# Side-chain substitutions in a minibinder against mycobacterial PemK

This site on the Mycobacterium growth inhibitor PemK posed a problem of mixed chemistry. A helix bearing aromatic and aliphatic side chains lay beside lysine-rich loops, so the 79-residue helical binder faced nonpolar surface, charges and exposed backbone together. All structures and binding effects described here were predicted by computation, and none was measured at the bench.

Target sequence: MAKPPIVRGGVCLVPDDILVLLPKQLRKVLHRRRYFVVLSGDETNADTGWPLVSGCPISGQTSWKTKFDIALGAGEAGVQKKCWVRVPALQSIEKQHLEDFTGHLDPARLEQIDVSLFWYLGQV

Starting binder: QSAKFRRLEMMAGQLYQVAQQLKEQEDKFSPRAQRLLREFEKTIKEFQKALAQKNIDEAERILKKLQDQFTELSDEIAN

Each design was built on the running best, initially the starting binder, and only improvements were carried forward.

1. The substitution p.Arg7Trp, in helix 1, was strongly disfavored by the calculation. Binder Arg7 had rested against target Gln123 and hydrogen-bonded to its backbone. With tryptophan, the binder could not be placed reliably, so a poor fit of the rigid ring remained a conjecture.

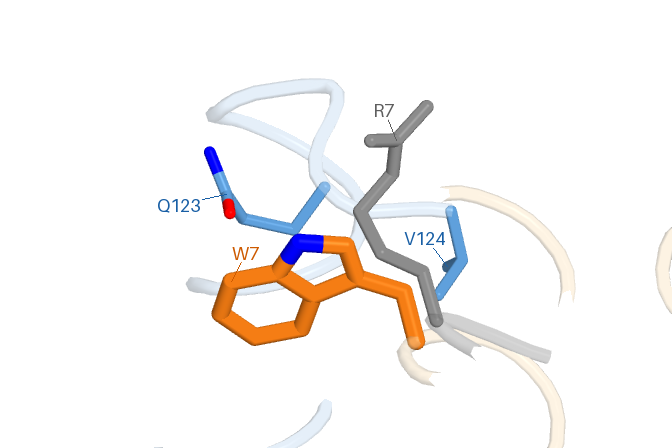
Binder p.Arg7Trp near target Gln123 and Val124, with the old side chain gray, the new one orange and target residues blue. Each close-up shows one of several predicted models, with close polar atoms joined by dashes; some don't hold up in repeat predictions, and the text doesn't count them.

2. Combining p.Phe70Glu and p.Ala78Val in helix 3 gave a much poorer predicted binder. The phenylalanine had nestled among target Ile70, Gln112, Val115 and Trp119, whereas glutamate only touched Trp119 and hydrogen-bonded to Gln112. Valine kept alanine's contacts with target Ala71, Leu72 and Lys82. Putting a carboxylate in largely nonpolar surroundings was the likelier cause, although neither substitution was tested alone.

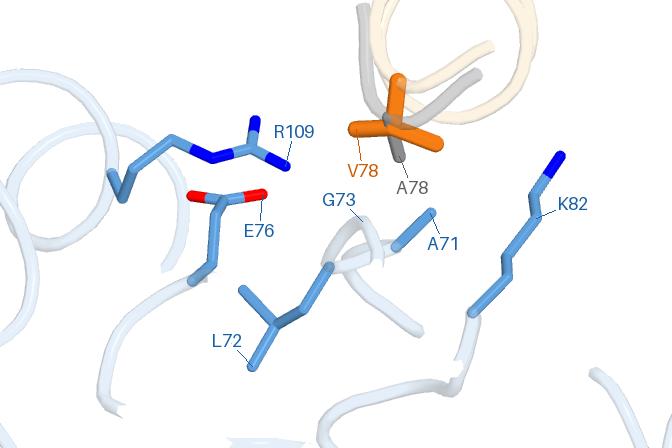
Binder p.Ala78Val beside target Ala71, Leu72 and Lys82.

3. With p.Met11Phe in helix 1, the design was predicted to bind better and became the running best. Phenylalanine met the same target residues as methionine, namely Val115, Phe118, Trp119 and Val124, and binder Leu15 gained a contact with target Val115. A rigid ring probably filled this partly aromatic patch better than a flexible thioether.

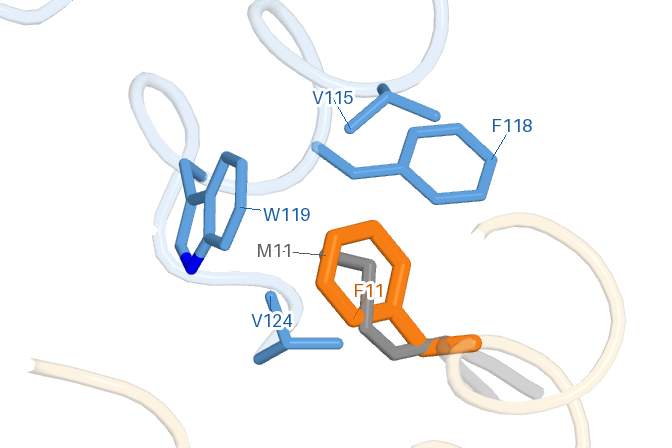
Binder p.Met11Phe among target Val115, Phe118, Trp119 and Val124.

4. Predicted affinity after p.Thr71Trp and p.Asp75Tyr, both in helix 3, was far lower. The hydrogen bond from binder position 71 moved from the backbone of target Lys67 to that of Thr66. Tyrosine lay against target Trp84, giving up aspartate's salt bridges to Lys65 and Lys82 and its hydrogen bonds to Lys82 and Trp84. Binder Ser74 also lost its hydrogen bond to the backbone of target Ala71. Together, the bulky rings appeared to disrupt a polar network.

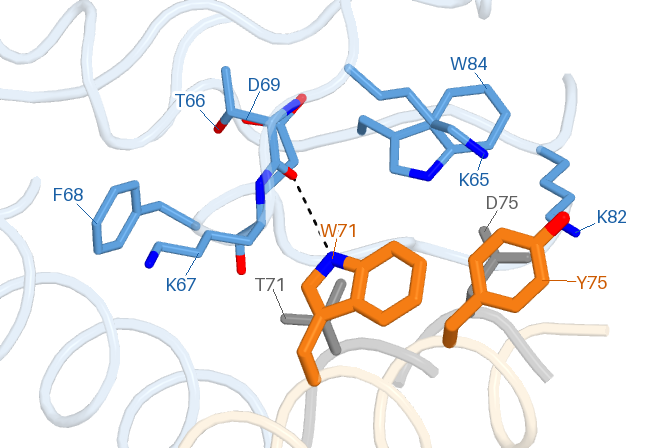
Binder p.Thr71Trp and p.Asp75Tyr with target Lys65, Thr66, Lys67, Lys82 and Trp84.

5. The helix 3 pair p.Gln67Leu and p.Ala78Leu was computed to be highly unfavorable. Binder position 67 stayed on target Trp119 but left Lys67, while binder position 78 exchanged target Lys82 for Gly73. Binder Ser74 again lost its bond to target Ala71. Leucine in place of the small alanine may have pushed the helix off the target, but either substitution could have contributed.

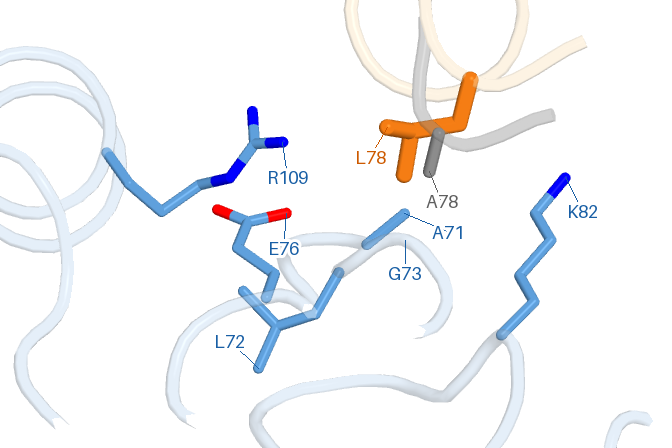
Binder p.Ala78Leu near target Ala71, Leu72, Gly73 and Lys82.

6. Introducing p.Gln17Lys into helix 1 left predicted affinity essentially unchanged. Glutamine had no persistent partner, and lysine reached target Glu111 without forming a salt bridge. That added contact seemed to be worth little.

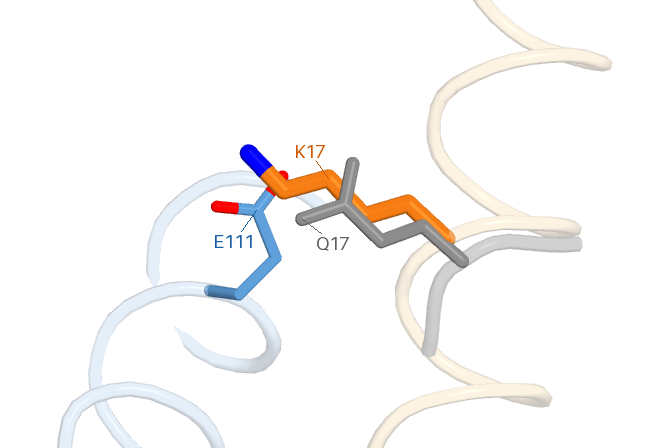
Binder p.Gln17Lys beside target Glu111.

7. The design carrying p.Phe11Ile in helix 1 and p.Leu66Met in helix 3 was predicted to bind much worse. Isoleucine lost the ring's contact with target Phe118, and methionine lost leucine's glancing contact with target Trp119. The salt bridge from binder Asp75 to target Lys82 also disappeared. Shorter, branched isoleucine plausibly underfilled the hydrophobic patch, though its effect was not isolated.

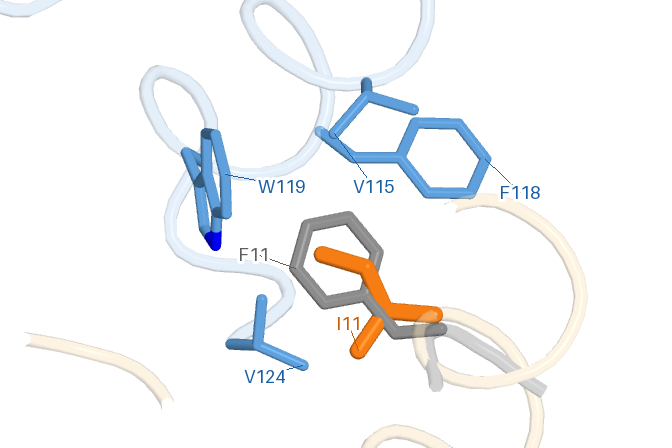
Binder p.Phe11Ile among target Val115, Phe118, Trp119 and Val124.

8. The charge reversal p.Asp57Lys in helix 3 was computed to be about neutral. Neither side chain made lasting contact with PemK, which presumably explained the tolerance.

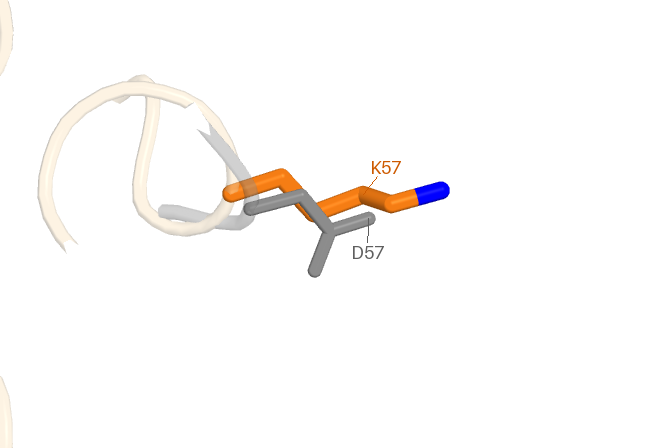
Binder p.Asp57Lys, with no target residue near enough to draw.

9. On its own, p.Asp75Gly was disfavored by the calculation. Glycine merely grazed target Ala71 and Lys82, without aspartate's polar links to Lys65, Lys82 and Trp84, and binder Ser74 let go of the target backbone. These losses probably accounted for the result, perhaps along with glycine's tendency to loosen a helix.

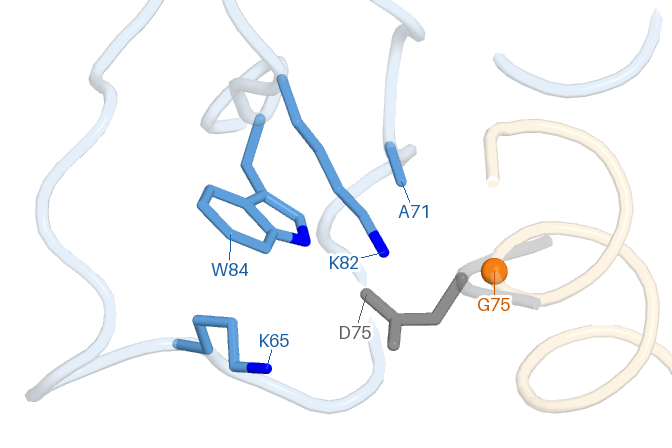
Binder p.Asp75Gly with target Lys65, Ala71, Lys82 and Trp84.

10. Together, p.Leu66Ile and p.Asp75Gln produced a poorer predicted binder. Isoleucine settled more firmly on target Trp119, but glutamine held none of aspartate's contacts. Although still polar, it was uncharged and may have been too long for the geometry around target Lys82 and Trp84. The share due to isoleucine was unknown.

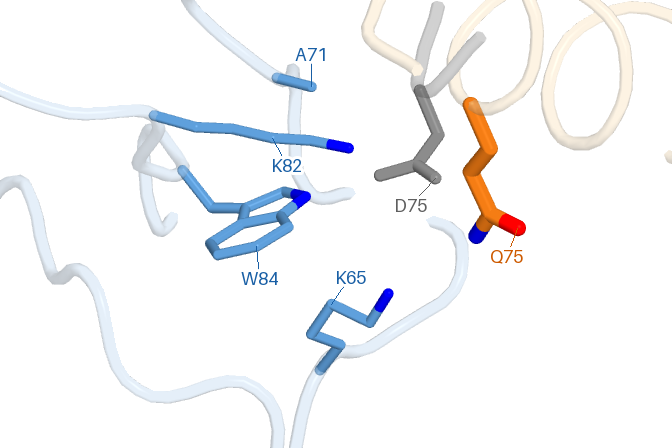
Binder p.Asp75Gln near target Lys65, Ala71, Lys82 and Trp84.

11. For p.Gln67Glu, predicted affinity was much lower. Glutamate retained glutamine's packing against target Lys67 and Trp119 and even added a salt bridge to that lysine, while binder Asp75 lost its bridge to target Lys82. This exchange hardly explained so large a drop. One possibility was the cost of stripping water from a carboxylate beside the tryptophan.

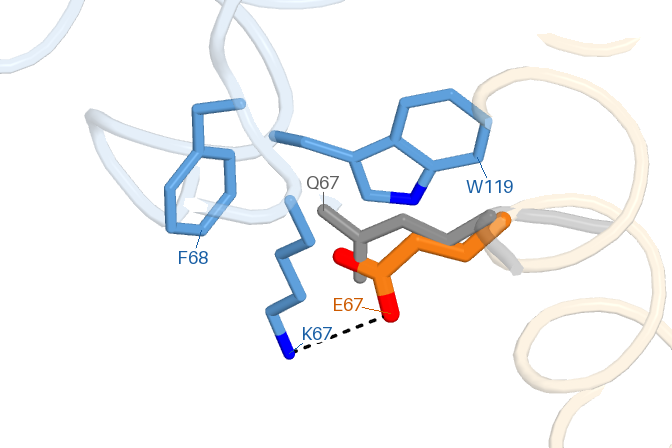
Binder p.Gln67Glu beside target Lys67, Phe68 and Trp119.

12. Pairing p.Gln14Met in helix 1 with p.Thr71Glu in helix 3 was computed to be favorable, and both entered the running best. Glutamine had touched only target Phe118, whereas methionine also reached Asp114 and Val115. Glutamate stayed against target Lys67 but gave up threonine's hydrogen bond to its backbone. Wider nonpolar coverage, an acid near the target's lysines, or both could have supplied the gain.

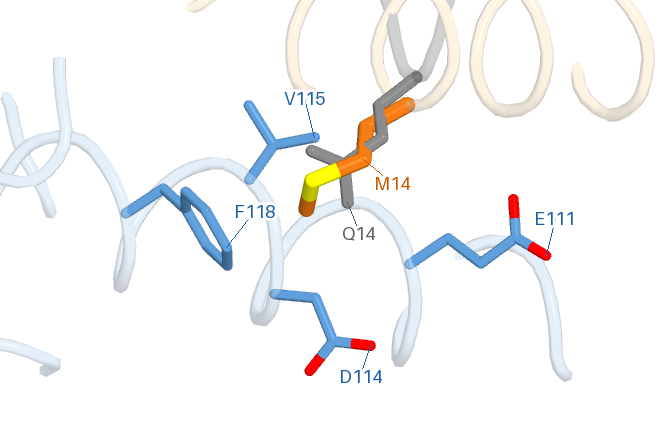
Binder p.Gln14Met with target Glu111, Asp114, Val115 and Phe118.

13. The helix 1 substitutions p.Gln21Leu and p.Asp27Gly yielded a better predicted binder, and both were carried forward. Leucine kept glutamine's contact with target Ala108 and replaced a hydrogen bond to target Glu111 with packing. Binder position 27 had no stable partner before or after. Leucine, which is easier to bury than an amide, offered the more obvious explanation, but the effects were not separated.

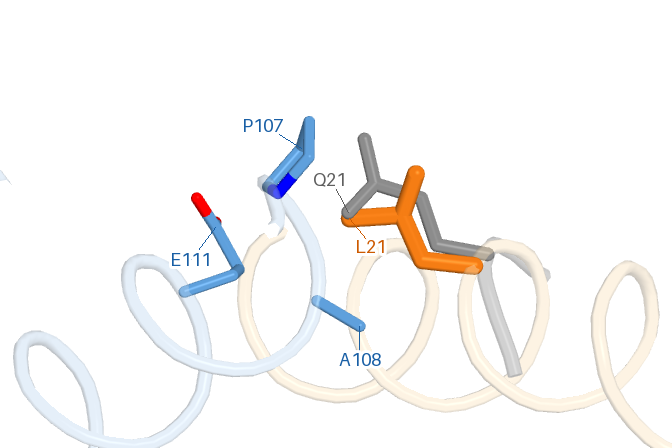
Binder p.Gln21Leu near target Pro107, Ala108 and Glu111.

14. With p.Leu66Tyr and p.Phe70Leu in helix 3, the design was predicted to bind far worse. Tyrosine leaned on target Trp119, while leucine kept target Gln112 and Val115 but lost Ile70 and Trp119. Binder Glu71 and Asp75 lost their salt bridges to target Lys65, and the aspartate also lost its hydrogen bond to target Trp84. New contacts from binder Leu22 to target Ala108 and from binder Asp75 to target Lys82 did not compensate. A ring one turn away apparently could not stand in for binder Phe70.

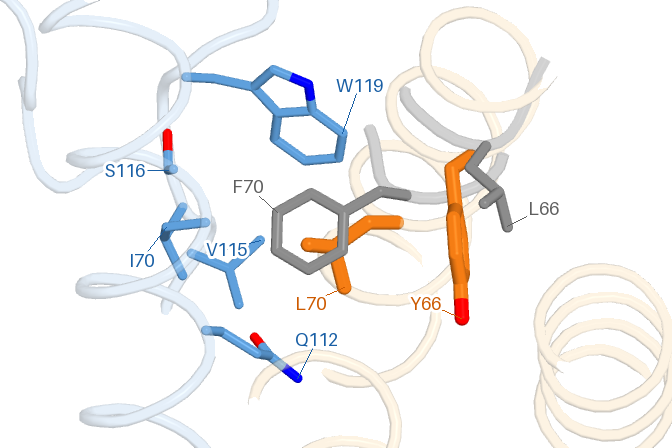
Binder p.Phe70Leu and p.Leu66Tyr among target Ile70, Gln112, Val115 and Trp119.

15. Making p.Arg7Lys in helix 1 and p.Glu58Gln in helix 3 had no clear effect on predicted affinity. Lysine still hydrogen-bonded to target Gln123, whose backbone arginine had engaged, and binder position 58 stayed out of the interface. Another long, positively charged donor seemed sufficient.

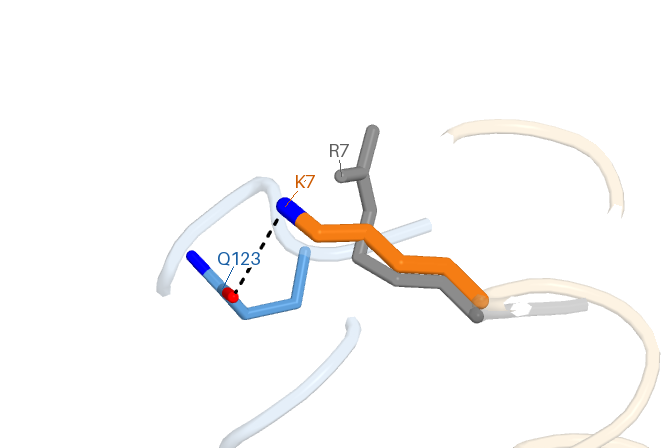
Binder p.Arg7Lys beside target Gln123.

16. The combination of p.Gln17Lys and p.Asp75Asn was predicted to bind about as well as the running best. Binder Gln17 by now touched target Glu111, and lysine added a salt bridge there. Asparagine preserved the hydrogen bonds to target Lys82 and Trp84, but binder positions 71 and 75 both lost their bridges to target Lys65. Either aspartate's shape mattered more than its charge, or the new bridge offset the losses.

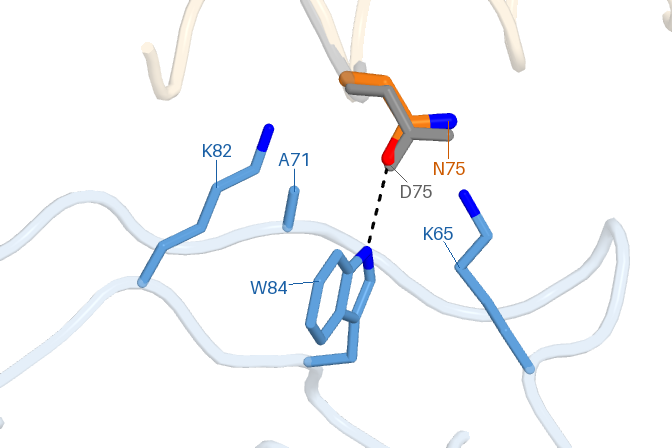
Binder p.Asp75Asn with target Lys65, Ala71, Lys82 and Trp84.

The overall best was design 13, carrying p.Met11Phe, p.Gln14Met, p.Gln21Leu, p.Asp27Gly and p.Thr71Glu. It was predicted to bind far better than the starting binder, and its interface was modelled with confidence.

Final binder: QSAKFRRLEMFAGMLYQVAQLLKEQEGKFSPRAQRLLREFEKTIKEFQKALAQKNIDEAERILKKLQDQFEELSDEIAN

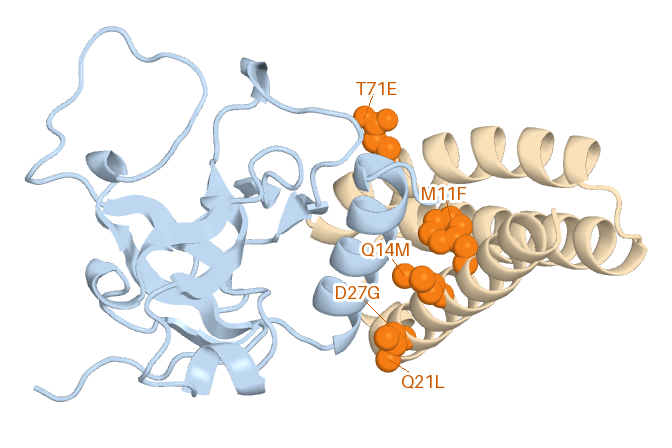
The final complex, with PemK pale blue, the binder pale orange and side chains that differ from the start as orange spheres.

The predictions favored a hydrophobic center with polar anchors at its edges. Binder Phe11 and Phe70 supplied aromatic rings against target Val115 and Trp119, flanked by binder Leu63 and a neutral Gln67. Binder Met14 and Leu21 extended nonpolar coverage along the target helix, although each arrived with a second substitution. At one edge, arginine or lysine at binder position 7 bonded to target Gln123. At the other, binder Glu71 and Asp75 paired with target Lys65, Asp75 also bonded to target Lys82 and Trp84, and binder Ser74 held the backbone of target Ala71.

The calculations disfavored tryptophan at binder position 7, glutamate at 67 and glycine at 75, where only asparagine appeared to be a tolerable replacement. They also disfavored the paired changes that removed either central phenylalanine or enlarged binder Ala78. An added contact or salt bridge was not enough to raise predicted affinity when it came at the expense of the aromatic center or the polar network around binder Asp75.